Researcher: The target is HNS binding protein, or possibly one domain of it: MAMTKRVRVSFDAKLVLSTKDVEAITKNLVDTSKGFLEGKQTDGRKLAGIEAAATKGPEAAIELAIKGLITSNLKELLQEMDFSSFGNFRVEIKQ

The starting binder is a nanobody, numbered sequentially rather than by an antibody scheme: QVQLQESGGGLVQAGGSLRLSCTYSGQTFRIKGMGWFRQAPGKERETVATINAGSFFTQYADAVKGRFTISRDNAKDTVYLEMNSLKPEDTAVYYCASATSGLFSYDFDNWGQGTQVTVSS

Where do they meet?

Modeller: On a mostly helical surface. In the binder's CDR2, F56 lies against target G68, L69 and S72, and F57 against A24, I25 and N28. CDR3 brings L103 and F104 to a hydrophobic patch around target L17 and L69, while framework D62 and K65 form salt bridges with target K27 and D31. All structures and binding effects here come from computation, not experiment.

Researcher: One mutant combines F56->T, F57->L and T58->A, changing both CDR2 rings and a residue whose backbone hydrogen-bonds to target N28. What happens?

Modeller: It ranks far worse than the start, and the model cannot place it reliably. Losing both rings may remove too much packing, but no single replacement can be blamed.

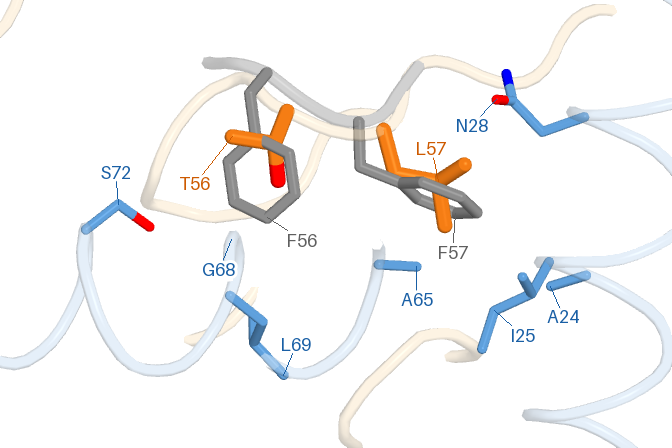
F56->T and F57->L near target A24, I25, N28, G68, L69 and S72, with old side chains gray, new ones orange and target residues blue. Only one of the repeated predictions is pictured each time, with dashes for its possible hydrogen bonds; a bond that most other predictions lack is treated as absent in the text.

Researcher: What about F56->H alone, at the ring touching target G68, L69 and S72?

Modeller: That ranks better and becomes the best design so far. H56 has no stable contact itself, but binder N52 now reaches target L69 and N73, and the G54 backbone hydrogen-bonds to S72. The loop may settle more favorably, although L103 loses target L17.

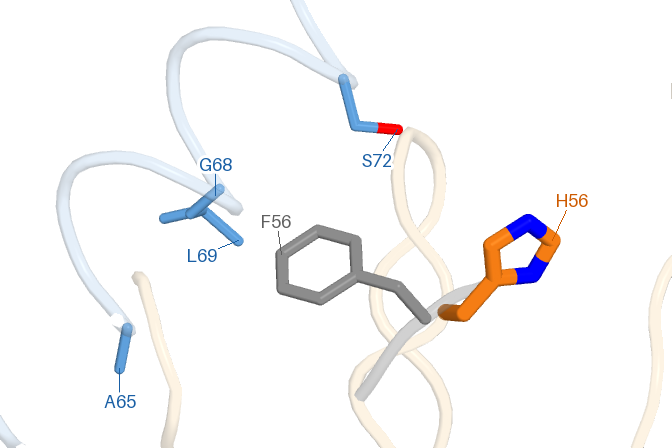
F56->H beside target A65, G68, L69 and S72.

Researcher: Binder S105 rests on target K20, with a backbone hydrogen bond to D21. How does S105->H fare?

Modeller: The ranking is about level, so serine stays. Histidine makes the same contacts, and its ring seems to add nothing.

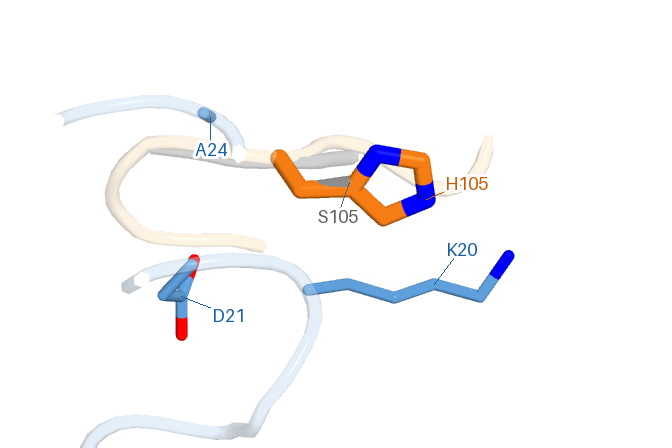
S105->H beside target K20, D21 and A24.

Researcher: Take G54->N, S55->Y and Q59->L together. The glycine bonds through its backbone to target S72 and N73, and the serine only grazes L69, S72 and N73. The glutamine lies along A24, K27 and N28, hydrogen-bonding to the A24 backbone.

Modeller: This mutant outperforms the best design so far in silico, and all three replacements carry forward. N54 sits against target S72, N73 and E76 and hydrogen-bonds to N73. Y55 covers A65, G68, L69 and S72, while L59 keeps the glutamine's packing. Broader coverage plausibly outweighs the loss of binder N52's contacts and of the salt bridge from binder R72 to target E76, though the credit cannot be divided here.

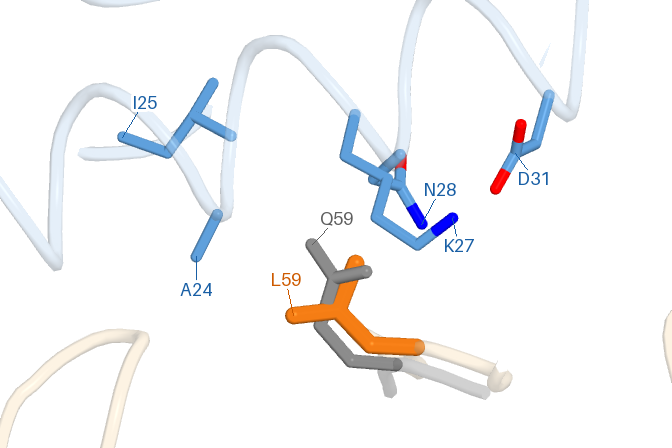
Q59->L beside target A24, I25, K27, N28 and D31.

Researcher: In this design, S105 still touches target K20 and has an added side-chain hydrogen bond to D21. What does S105->H do now?

Modeller: It ranks about the same, and serine is retained. Histidine keeps the K20 contact and the backbone bond, so the lost side-chain bond seems to matter little.

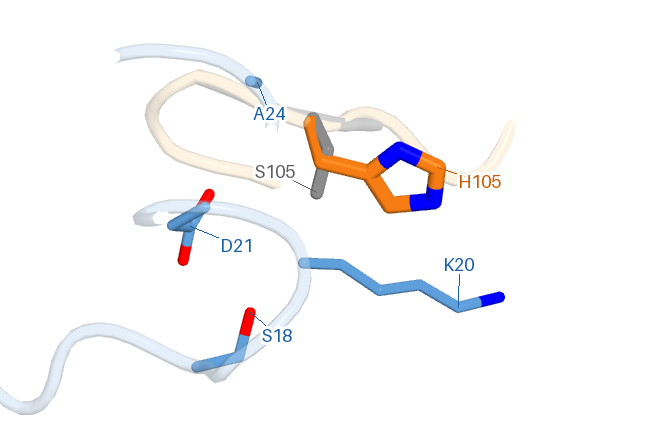
S105->H near target S18, K20, D21 and A24.

Researcher: And N54->G, removing the side chain that meets target S72, N73 and E76?

Modeller: The model finds it less likely to bind. Glycine only skims S72 and N73, and the hydrogen bond to N73 is gone. This isolates a contribution from asparagine, whose amide probably suits that polar stretch of helix.

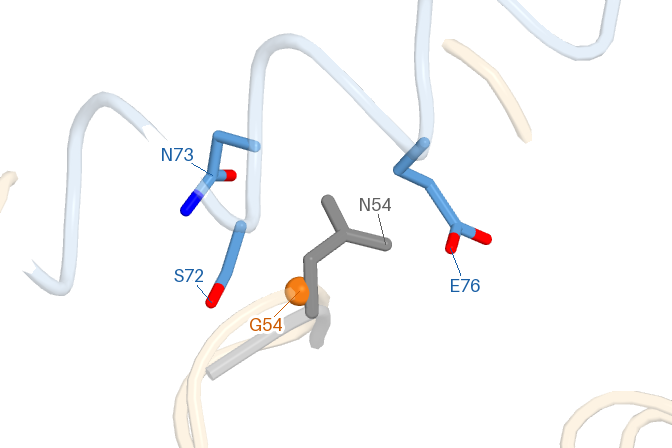
N54->G beside target S72, N73 and E76.

Researcher: Binder N52 is now only in glancing contact with target L69 and N73. How about N52->R?

Modeller: It ranks far worse. Arginine reaches L69, but binder N54 loses its packing on S72 and N73, and L103 leaves D21. The long, charged side chain may crowd its neighbors out of position.

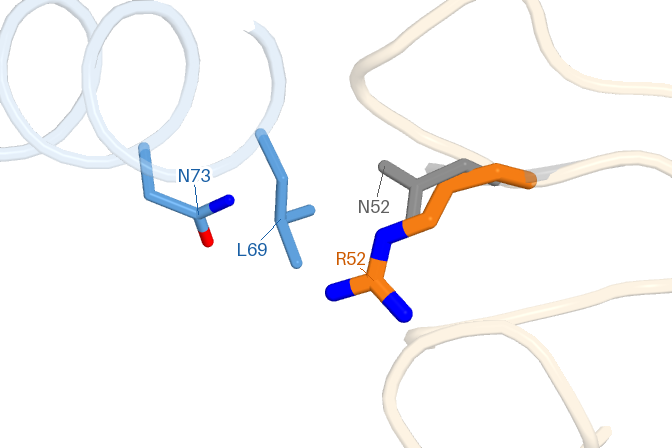
N52->R beside target L69 and N73.

Researcher: What follows from F57->V, where the binder's ring spans target A24, I25 and N28?

Modeller: It underperforms by a wide margin in silico. Valine keeps I25 and N28 but misses A24, and contacts shift elsewhere, with Y55 losing target S72 and N54 its packing on N73. A short, branched side chain seems unable to fill the ring's place.

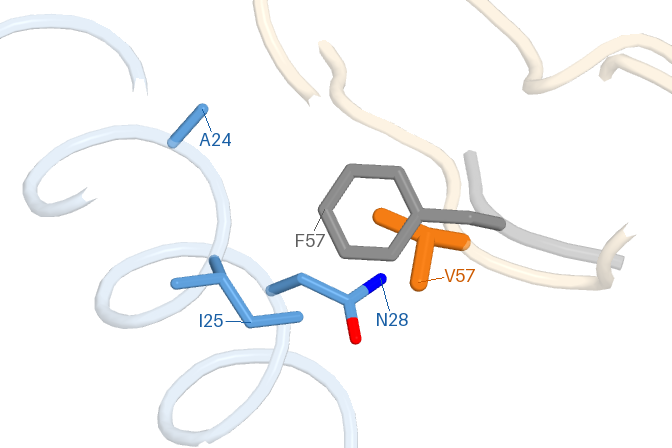
F57->V beside target A24, I25 and N28.

Researcher: Binder F104 sits among target L17, D21, I25, A65, I66 and L69, its backbone bonded to D21. What does F104->D do?

Modeller: It is far less likely to bind, by the model, and has no dependable pose. Presumably a negative charge is costly in a hydrophobic pocket, especially next to the acidic D21.

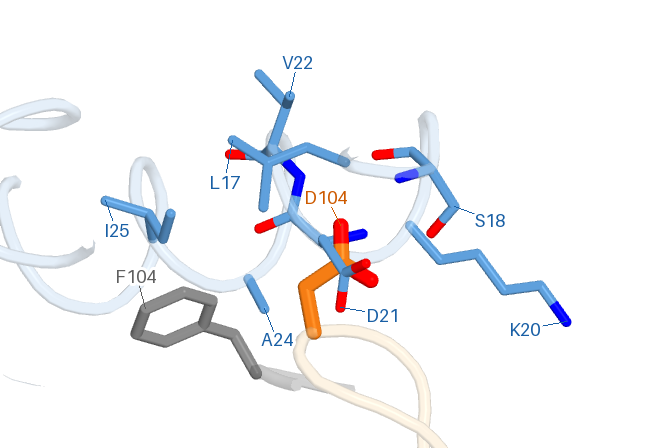
F104->D, laid onto the earlier design's pose, near target L17, K20, D21, A24 and I25.

Researcher: And F104->Y, which keeps a ring for those same target residues?

Modeller: This also ranks far worse, with an uncertain placement. Tyrosine adds only a hydroxyl, which suggests the pocket has neither room nor a partner for a polar tip.

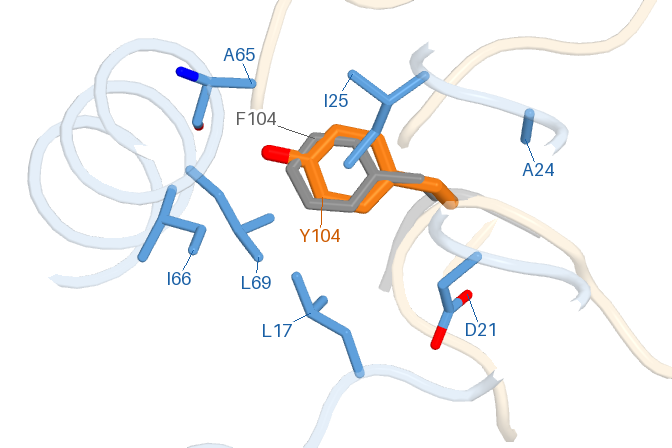
F104->Y among target L17, D21, I25, A65, I66 and L69.

Researcher: Consider Y55->F, L103->G and F104->A together. Y55 covers target A65, G68, L69 and S72, L103 touches L15, D21 and L69, and F104 occupies the pocket.

Modeller: The mutant ranks far worse, and no trustworthy complex emerges. Stripping CDR3 of its hydrophobic side chains is a likely cause, but the separate effects, including that of Y55->F, are unknown.

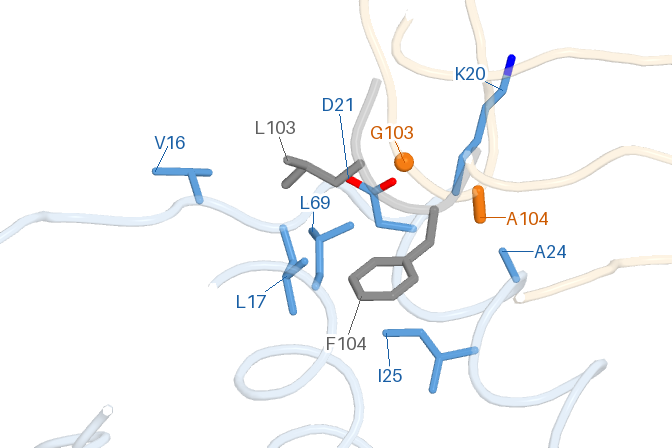
F104->A and L103->G, laid onto the earlier design's pose, near target L17, D21, I25 and L69.

Researcher: Binder L59 lies along target A24, K27 and N28. What about L59->F?

Modeller: Phenylalanine underperforms in silico. It keeps A24 and K27 but loses N28, and binder L103 slips off D21. A rigid ring may follow this surface less closely than leucine does.

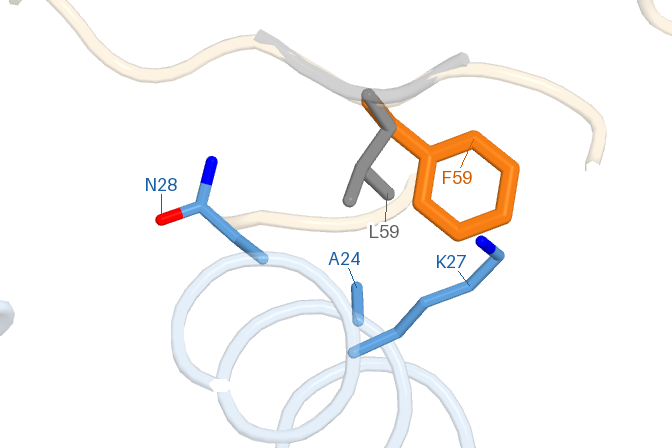
L59->F beside target A24, K27 and N28.

Researcher: Suppose N54->G, Y55->N and L59->Q come together. The old side chains cover target S72, N73 and E76, the patch from A65 to S72, and A24, K27 and N28, respectively.

Modeller: That ranks far worse. G54 makes a backbone bond to N73, N55 has no lasting contact, and Q59 holds only A24, by packing and a hydrogen bond. The new bonds apparently cannot offset the lost packing, and the drop exceeds that of N54->G alone.

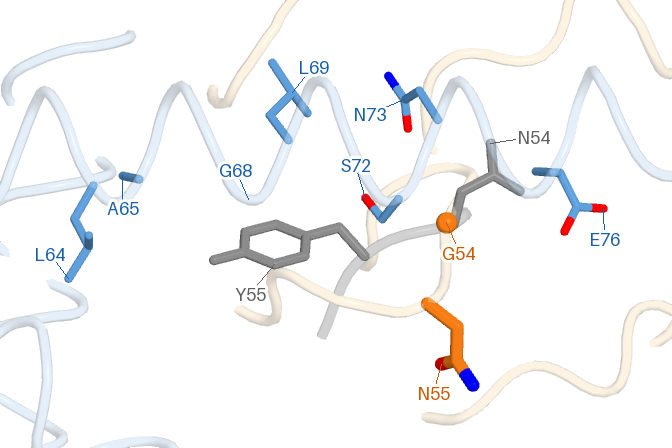
N54->G and Y55->N near target A65, G68, L69, S72, N73 and E76.

Researcher: What about Y55->N by itself, replacing the ring over target A65, G68, L69 and S72?

Modeller: By the model, it is less likely to bind. Asparagine touches and hydrogen-bonds to S72 but leaves the rest. Since target G68 has no side chain, the helix probably offers a flat bed that a ring covers better.

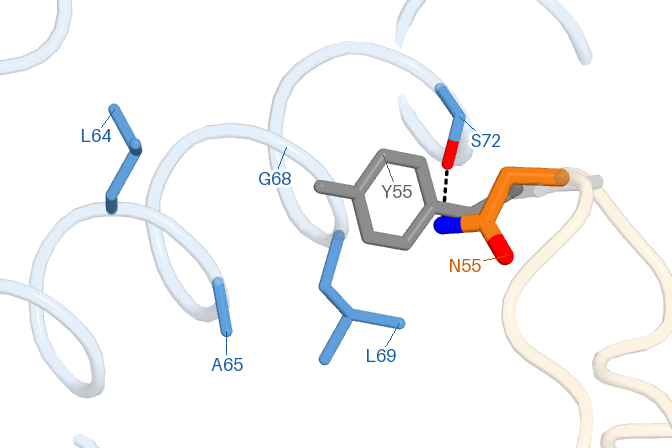
Y55->N near target A65, G68, L69 and S72.

Researcher: Binder T58 hydrogen-bonds to target N28 through its backbone. How does T58->A compare?

Modeller: The ranking is essentially unchanged, and threonine stays. Alanine makes the same backbone bond, so the threonine side chain appears to contribute little.

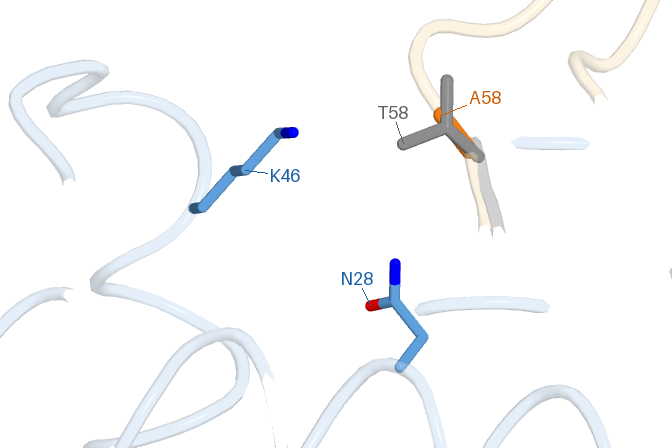
T58->A near target N28 and K46.

Researcher: And T58->E, at that same backbone contact with N28?

Modeller: It ranks better and is now the best design so far. Glutamate keeps the bond and adds a salt bridge to target K46. Its length and charge likely recruit a partner that threonine and alanine leave unused.

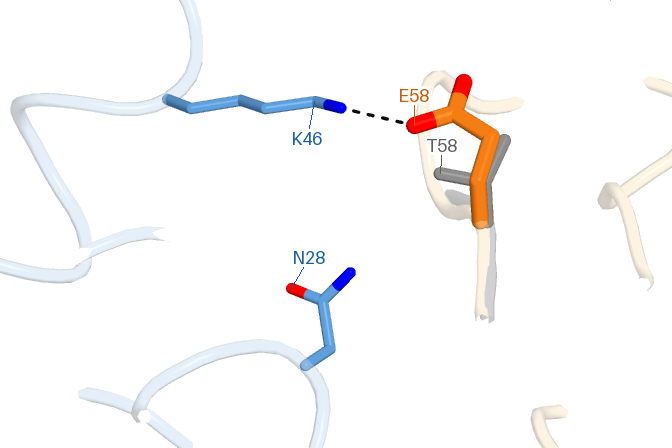
T58->E near target N28 and K46.

Researcher: With E58 in place, Y55 rests on target G68, L69 and S72. What does Y55->V give?

Modeller: It ranks worse, so tyrosine stays. Valine touches only L69. Binder N54 trades its packing on S72 and E76 for a hydrogen bond to E76, and H56 bonds to target R45 and K46, apparently without compensating. Like asparagine, valine seems too small to cover the patch.

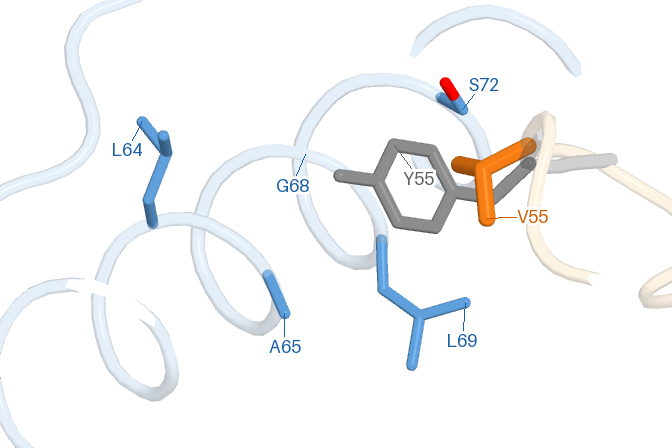
Y55->V near target A65, G68, L69 and S72.

Researcher: Which design is best overall?

Modeller: The one carrying G54->N, S55->Y, F56->H, T58->E and Q59->L. It ranks far better than the start, with a confidently predicted interface in which H56 lies against target R45 and K46.

Its sequence is: QVQLQESGGGLVQAGGSLRLSCTYSGQTFRIKGMGWFRQAPGKERETVATINANYHFELYADAVKGRFTISRDNAKDTVYLEMNSLKPEDTAVYYCASATSGLFSYDFDNWGQGTQVTVSS

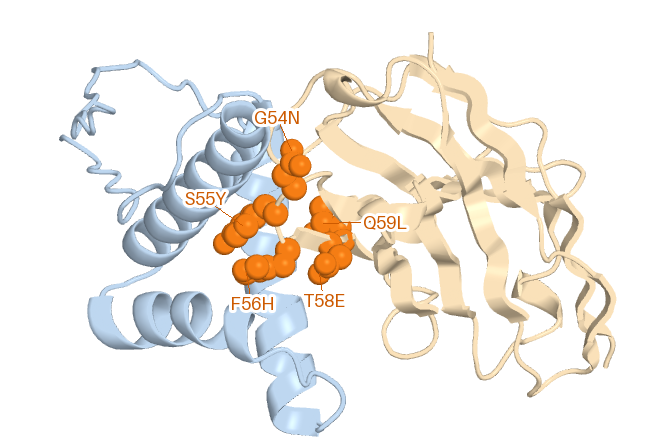
The whole final complex, with the target pale blue, the binder pale orange and side chains that differ from the start as orange spheres.

Researcher: What does this target want from a binder?

Modeller: The predictions favor phenylalanine at binder position 104, in the pocket lined by target L17, I25, A65 and L69, and another at 57, across A24, I25 and N28. They favor a broad ring such as tyrosine at 55 over target G68 and L69, and leucine over phenylalanine at 59.

Around that core, they prefer asparagine at 54 for target N73, histidine over phenylalanine at 56, and glutamate at 58 for K46. Position 105 accepts serine or histidine. L103 and the framework salt bridges persist, though none is tested alone. The predictions argue against a charge or hydroxyl at 104, arginine at 52, and shrinking the side chains at 54, 55 or 57.